Designing a minibinder against a Modestobacter DNA topoisomerase

The target is an ATP-hydrolyzing DNA topoisomerase from Modestobacter sp. Leaf380, possibly just one domain of it. The binder is a helical protein of 90 residues. All structures and binding effects here are computed, not measured.

Target sequence: MVFPETEDDRSSTRRRVRQSAPSTMISPMTTPAKTRRRLEQRVYFLSALAQAGDHRAAVLGIVERSADRAAAVTGLRAQFGWEDLQARAVLSQQLEAWAQDRRADVATDLADARAALADLG

Starting binder: SLEAFFAFFIDDEDDLERIVEVLEEILDYVDEREKSGEPVSYEELINYIVSLGSEEIGLDPDIARVLLSEYKSPEAIIKALKDFLKKFVQ

Here is the predicted structure of the unmutated complex.
């Protein structure tokens, strides 16, 4: 498990040492814009993960009948209307993500992300 | 795939240019590690991508790690990044 341990990655000095060519004319993304993008990602993916947790038998049935990962993605998209990335995120979870406490965490995190996104405007 | 992930978040040309810059910086990191004789490990590459993406374009670290877990080697990740850049730099 690599959850609890990360290297010292809070800032990259390599970024400051390597200066981009002047031909890049894009301003750095602002902190509010980064916060909005992170929350949008959370709502997008957590909504699919919550739905998968609420429909575990259907998800399992599709996966079990699928010849490979691509077929499972196609079946999940057809059944739930998910986009490719949402279906792939569902398939990449470990089975323990379907435990009651983990599903409750997903529901809470989703509600929190939606509320935070609404507060940004 | 990583291509689908980054394309999903591109609303305009400014988003594309920011993503291109981040990916170029990741590949420069890989090249510098090769030149130093210490090639980047799988976990080091993932940590760098997650850290830089979070800092520069608001990538959610947890979601990024889930999507990167589909790739089973640093070479697979590097190839996916290079394939994305070919589509949008050329």
């Amino acid at each position: 498990m690599v959850f609890p341990e990360t290297e010292d990655d809070r800032s990259s000095t390599r970024r400051r040492v390597r200066q981009s060519a002047p031909s890049t004319m894009i301003s750095p993304m602002t902190t509010p814009a980064k916060t909005r993008r992170r929350l949008e990602q959370r709502v997008y993916f957590l909504s699919a993960l919550a739905q998968a947790g609420d429909h575990r038998a259907a998800v399992l049935g599709i996966v079990e009948r699928s010849a490979d990962r691509a077929a499972a993605v196609t079946g999940l998209r057809a059944q739930f209307g998910w986009e490719d990335l949402q279906a792939r995120a569902v398939l990449s979870q470990q089975l323990e993500a379907w435990a009651q406490d983990r599903r409750a965490d997903v529901a809470t995190d989703l509600a929190d992300a939606r509320a935070a996104l609404a507060d940004l405007g | 795939s990583l291509e689908a992930f980054f394309a999903f978040f591109i609303d305009d040309e400014d988003d594309l240019e920011r993503i291109v810059e981040v990916l170029e910086e990741i590949l420069d990191y890989v090249d510098e590690r090769e030149k130093s004789g210490e090639p980047v490990s799988y976990e080091e590459l993932i940590n760098y991508i997650v850290s830089l993406g979070s800092e520069e374009i608001g990538l959610d670290p947890d979601i990024a790690r889930v999507l990167l877990s589909e790739y089973k080697s640093p070479e697979a990740i590097i190839k996916a990044l290079k394939d994305f850049l070919k589509k949008f730099v050329q």

The site centers on a target helix bearing K34, R37, R38, Q41, R42, Y44 and F45. The starting binder also reaches the target's L85, R88 and A89, along with R15, I26 and S27 nearer its N-terminus. Swaps always refer to the binder, and each variant is built on the running best, initially the starting design.

We begin with F5→M + L59→V. The binder's F5, in helix 1, rests against target F45 and L85, while L59, in a loop, grazes target R38 and Q41. Against the running best, predicted binding is about equivalent, and neither swap is kept. M5 only brushes L85, and V59 has no lasting partner. The binder shifts and loses backbone hydrogen bonds, but its F8 reaches target F45 and its D28 pairs with target R14, which may compensate.

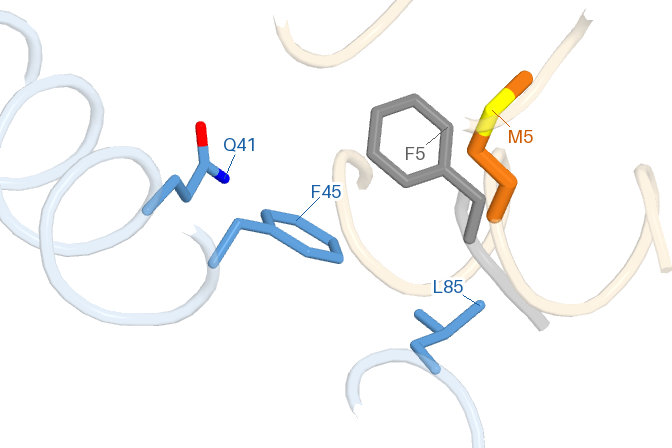
F5→M near target Q41, F45 and L85, with the old side chain in gray, the new one in orange and target residues in blue. Throughout, dashed lines are the polar contacts of just the one model drawn; some don't hold up in repeat predictions, and the text doesn't count them.

L59→P changes that same loop residue beside target R38 and Q41. What it does, basically, is sharply reduce predicted binding, and the binder can no longer be placed reliably. Proline restricts the backbone, so it may distort a loop whose G58 and D60 both hydrogen-bond to target Q41.

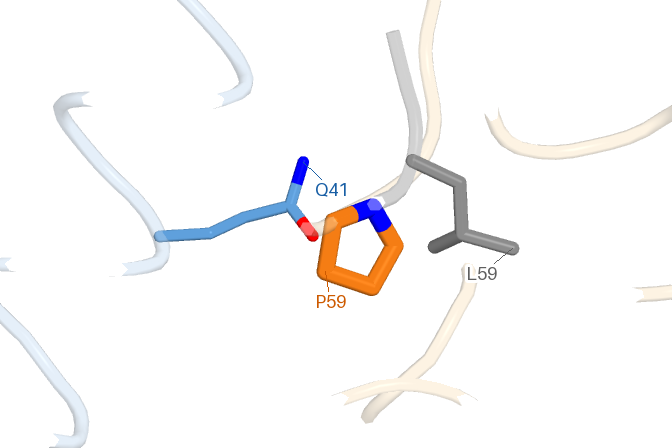
L59→P near target Q41, with the variant laid onto the earlier pose.

In E21→V + E55→R, the binder's E21 in helix 2 skims target I26, and E55 in helix 3 has a backbone hydrogen bond with target K34. This binder is predicted to stick worse than the running best, and its position is uncertain. An arginine may be unwelcome near so many positive charges, though the two swaps cannot be separated.

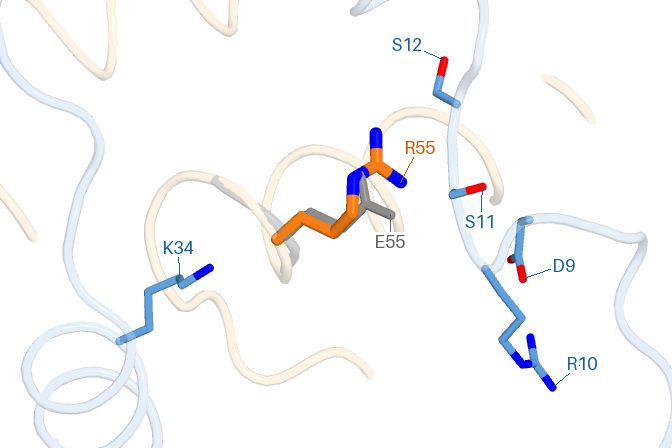
E55→R near target D9, R10, S11, S12 and K34, with the variant laid onto the earlier pose.

E25→L + S51→P replaces a helix 2 glutamate that forms a salt bridge with target R15, and a helix 3 serine with no regular partner. Compared with the running best, modelled binding is weaker, with no dependable placement. The lost charge pair or a proline disrupting the helix could each be responsible.

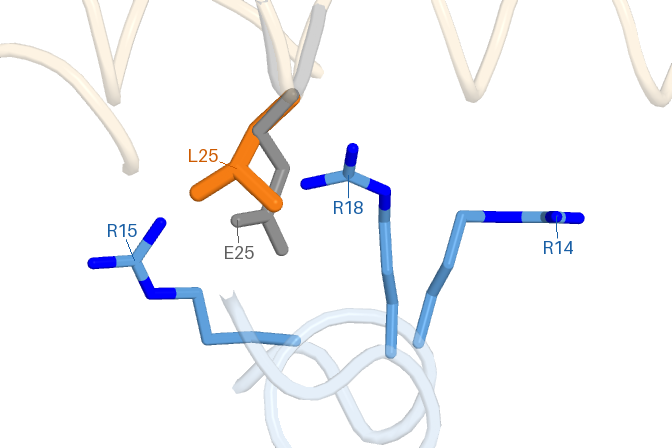
E25→L near target R14, R15 and R18, with the variant laid onto the earlier pose.

I63→T alters a helix 4 residue that leans on target F45. Its predicted effect is to cut binding severely, leaving the binding geometry unresolved. Threonine is smaller and more polar, and probably covers that aromatic ring poorly.

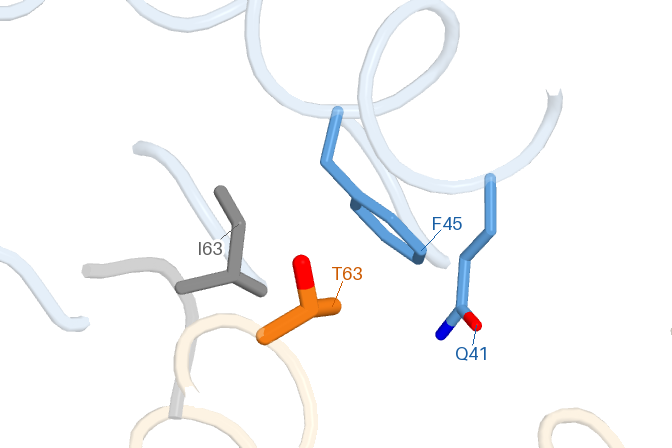
I63→T beside target Q41 and F45.

R18→V removes a helix 2 arginine that hydrogen-bonds to the backbone of target S27. The binder bearing it is expected to stick about as well as the running best, which stays unchanged. V18 sits against target P28, and the binder's D15 and I57 reach target M29. New nonpolar contact seems to offset the lost hydrogen bond.

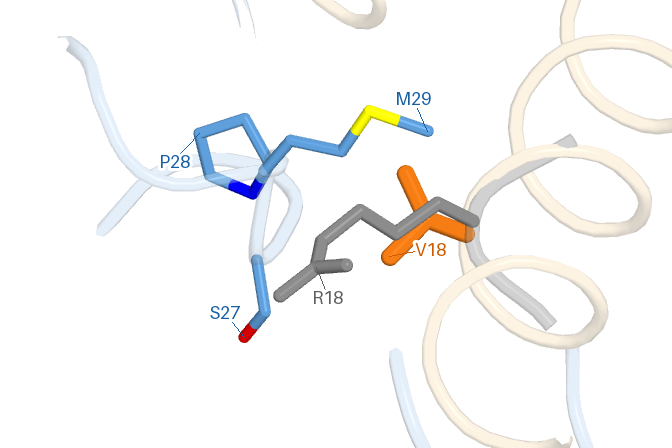
R18→V near target S27, P28 and M29, with the old binder laid onto the new pose.

E17→R reverses the charge of a helix 2 residue lying against target I26. Next to the running best, predicted binding is weaker. R17 finds no stable partner, and as the binder shifts, its E55 loses the backbone bond to target K34 and its D60 leaves target R38. Added positive charge may suit this arginine-rich target poorly.

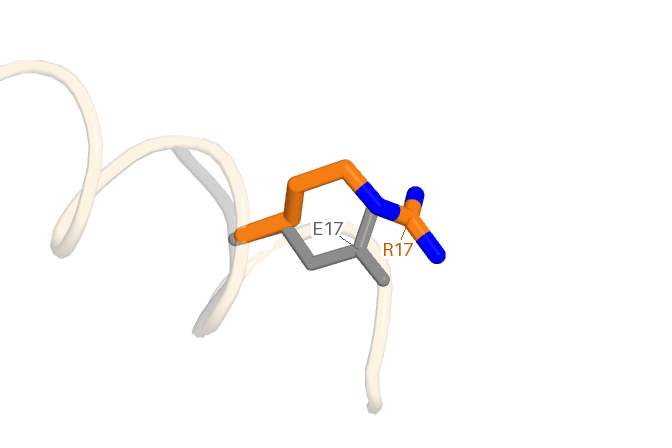
E17→R, with the old binder laid onto the new pose and no target residue close enough to draw.

E38→N changes a binder loop residue that makes no sustained contact with the target. What it does is boost predicted binding, and this variant becomes the running best. N38 makes no such contact either. The pose moves, but the contacts do not explain the gain.

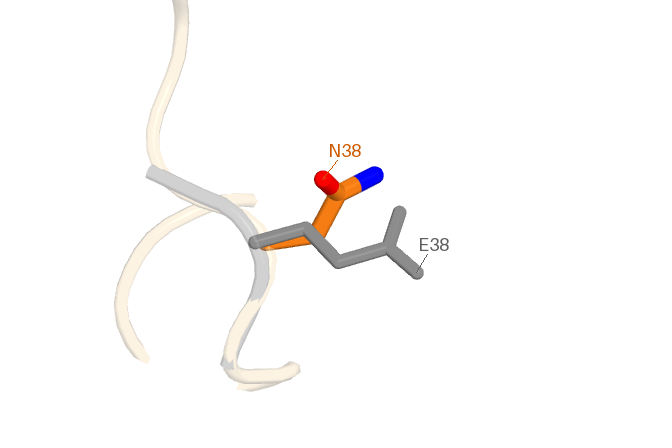
E38→N, with the old binder laid onto the new pose and no target residue close enough to draw.

L59→F + I63→L changes the loop leucine that grazes target R38 and Q41, and the isoleucine on target F45. This binder is predicted to stick far better than the running best and takes its place. F59 still makes only glancing contact, whereas L63 spans target Q41, Y44, F45 and L85. Helix 1 resettles too, with the binder's F5 leaving F45 and gaining a backbone hydrogen bond with Q41. Leucine's shape plausibly fits this largely hydrophobic patch better, but neither swap is tested alone.

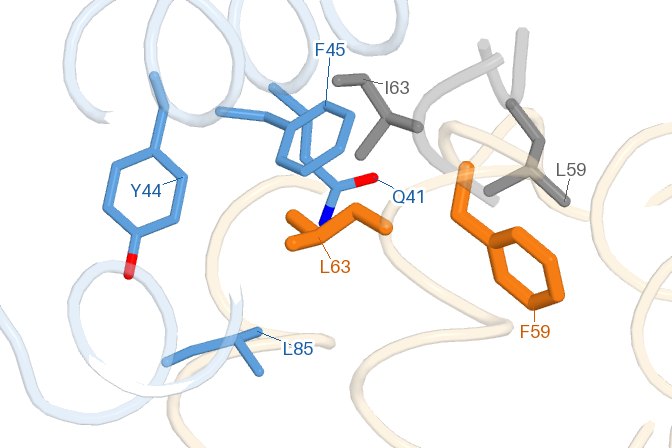
L59→F + I63→L with target Q41, Y44, F45 and L85.

In F9→W + E25→V, the binder's F9 in helix 1 lies against target R37 and Q41 and has a backbone hydrogen bond with R37. Its E25 by now has no consistent partner. Against the running best, computed binding is far weaker. W9 keeps the hydrogen bond and spreads over target K34, R37, R38 and Q41, while V25 stays out of contact. The binder's F8 loses target Y44 and its F5 loses the bond to Q41. The larger ring may displace helix 1, although the valine could also be costly.

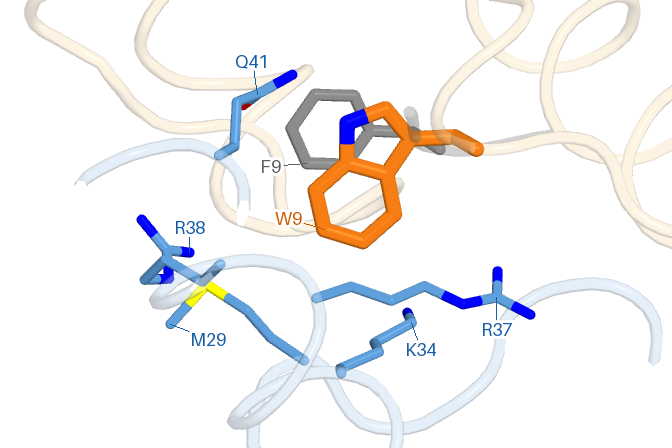
F9→W among target M29, K34, R37, R38 and Q41.

F8→R + V89→G replaces a helix 1 ring that rests on target E40, Q41 and Y44, and a helix 5 valine with no steady partner. The pair reduces predicted binding. R8 keeps Y44 and forms a salt bridge with target E83, but gives up E40 and Q41, and the binder's F5 again loses its bond to Q41. G89 contacts nothing consistently. The new charge pair may not repay the lost packing.

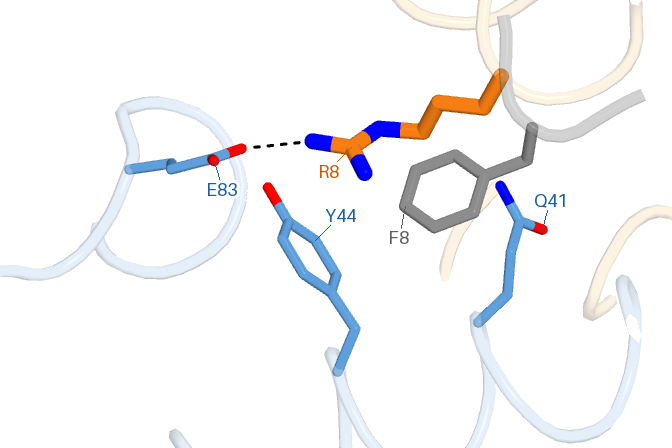
F8→R near target Q41, Y44 and E83, with the old binder laid onto the new pose.

In E24→F + E55→R, the binder's E24 in helix 2 just reaches target R10, and E55 has its backbone bond with target K34. This binder is expected to stick much worse than the running best. F24 lies against target R14 and R55 keeps the backbone bond, while the binder's L67 slips off target L85. Removing two acids and adding a base probably weakens attraction to this positive surface.

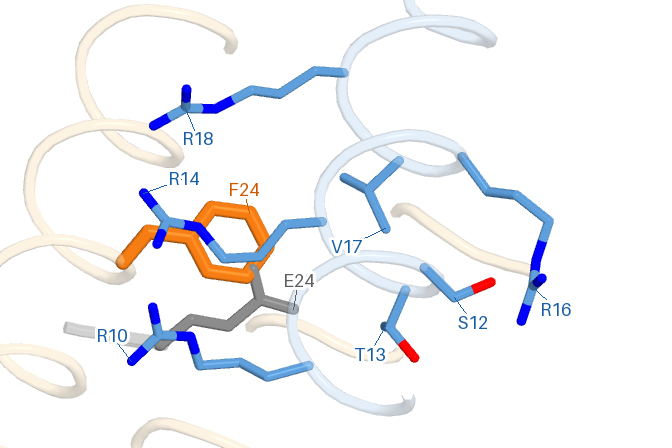
E24→F near target R10, R14, R16 and R18.

E24→D + I57→D shortens that same glutamate near target R10 and puts a charge on a helix 3 residue that brushes target M29 and K34. Relative to the running best, predicted binding is far weaker, and no trustworthy pose emerges. Aspartate at 57 may disturb the binder's own packing, but either swap could matter. Extra negative charge is apparently not enough in itself.

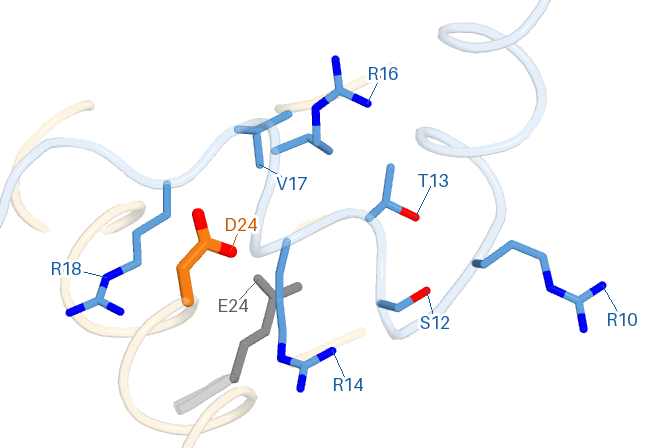
E24→D near target R10, R14, R16 and R18.

F8→R alone removes the ring from target E40, Q41 and Y44 while leaving the binder's V89 intact. What it does is lower predicted binding. The contacts change as they did with V89→G present, including the salt bridge to target E83. The arginine is therefore enough to cause a loss in this setting, probably by uncovering E40 and Q41.

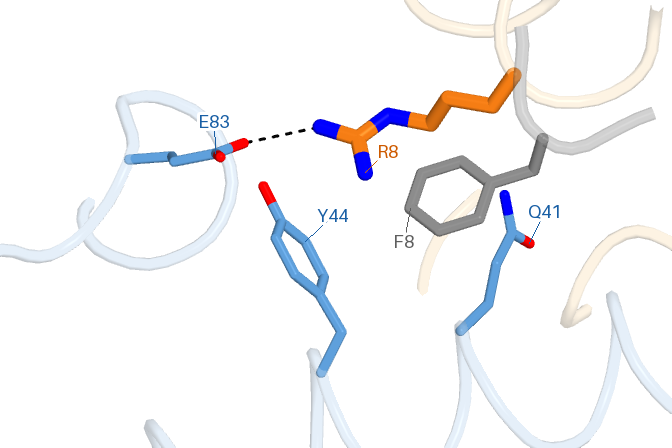
F8→R alone near target Q41, Y44 and E83, with the old binder laid onto the new pose.

D60→S changes a loop aspartate that nestles against target Q41 and R42, with a backbone hydrogen bond to the first and a salt bridge to the second. The binder bearing it is predicted to stick far worse than the running best. S60 retains the Q41 contacts but loses R42 entirely, which points to that charge pair as an anchor.

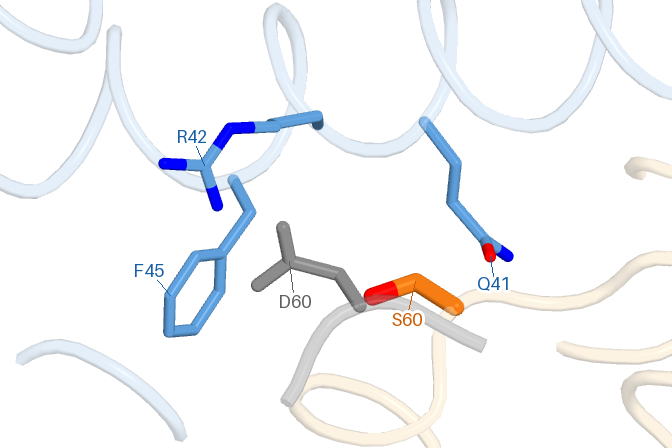
D60→S beside target Q41, R42 and F45.

F8→R + F9→W changes neighboring helix 1 rings, the first on target E40, Q41 and Y44, the second on target R37 and Q41. Against the running best, predicted binding is far stronger, and this variant takes over. R8 pairs with target E83, while W9 covers E40, Q41 and Y44 and keeps its backbone bond with R37. The binder's I57 and G58 gain backbone hydrogen bonds with target R37 and R38, respectively, though its D11 loses a salt bridge to R37.

Both swaps appeared earlier in losing variants. The likely explanation is that tryptophan fills the surface F8 vacates, so the binder gains the salt bridge without sacrificing that packing.

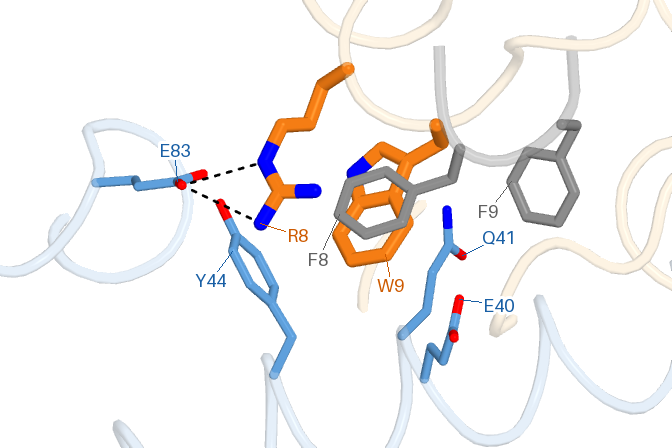
F8→R + F9→W with target E40, Q41, Y44 and E83, with the old binder laid onto the new pose.

D14→E lengthens a helix 2 acid that has no regular target partner. It leaves predicted binding about as it was and is not kept. E14 also stays out of contact, as might be expected when the charge is preserved.

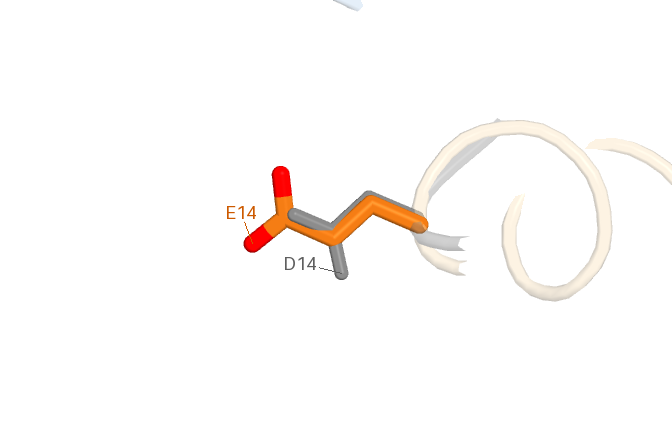
D14→E, with the old binder laid onto the new pose and no target residue close enough to draw.

In R18→Y + L67→A, the binder's R18 now just skims target T30, and L67 in helix 4 rests on target L85. This binder is predicted to stick about as well as the running best, so neither swap is carried forward. Y18 lies over target P28 and M29, and A67 still touches L85, but the binder's E70 loses its salt bridge to target R69. Gains and losses may cancel.

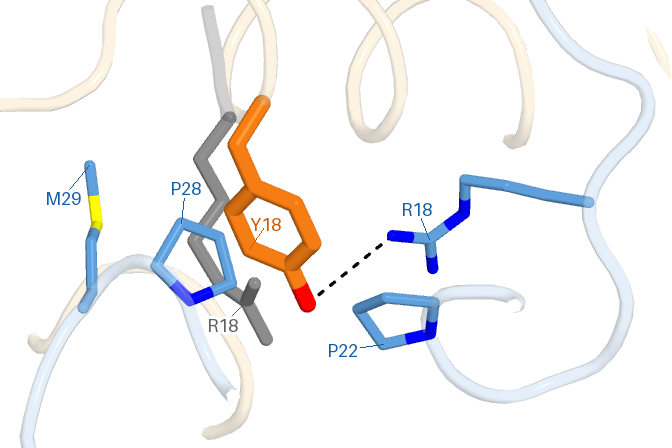
R18→Y near target R18, P22, P28 and M29, with the old binder laid onto the new pose.

The best design overall carries F8→R + F9→W + E38→N + L59→F + I63→L. It is predicted to bind far better than the starting design, with a confidently modelled interface.

Final binder: SLEAFFARWIDDEDDLERIVEVLEEILDYVDEREKSGNPVSYEELINYIVSLGSEEIGFDPDLARVLLSEYKSPEAIIKALKDFLKKFVQ

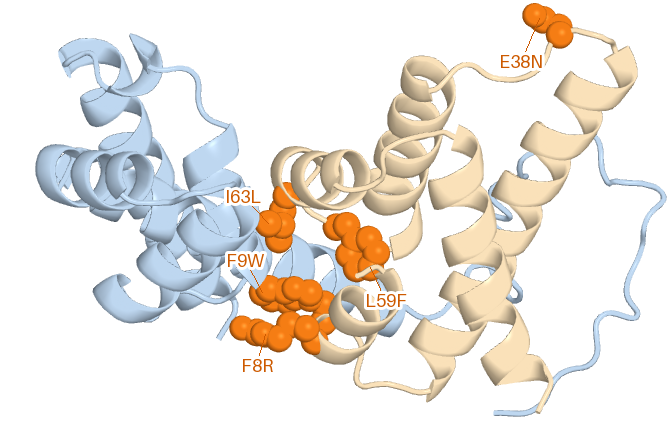
The final complex, with the target in pale blue, the binder in pale orange and side chains that differ from the start as orange spheres.

For this target, the predictions favor hydrophobic cover over Q41, Y44, F45 and L85, ringed by matched charges. On the binder, that means leucine at 63, introduced together with phenylalanine at 59, and an aromatic ring over target E40, Q41 and Y44. Tryptophan at 9 supplies that ring when paired with arginine at 8, which reaches target E83. Aspartate at 60, facing target R42, has the clearest support among the charge pairs. In the final model, the binder's D15, D62 and E70 also meet target arginines, and the backbone from 57 to 60 bonds to target R37, R38 and Q41. Binder positions 14 and 18 appear more forgiving.

The predictions argue against proline at binder position 59, threonine at 63, serine at 60, arginine at 17, and arginine at 8 without a ring to replace the one it removes. Arginine at 55 and aspartate at 57 also look unfavorable, though each is seen only alongside another swap.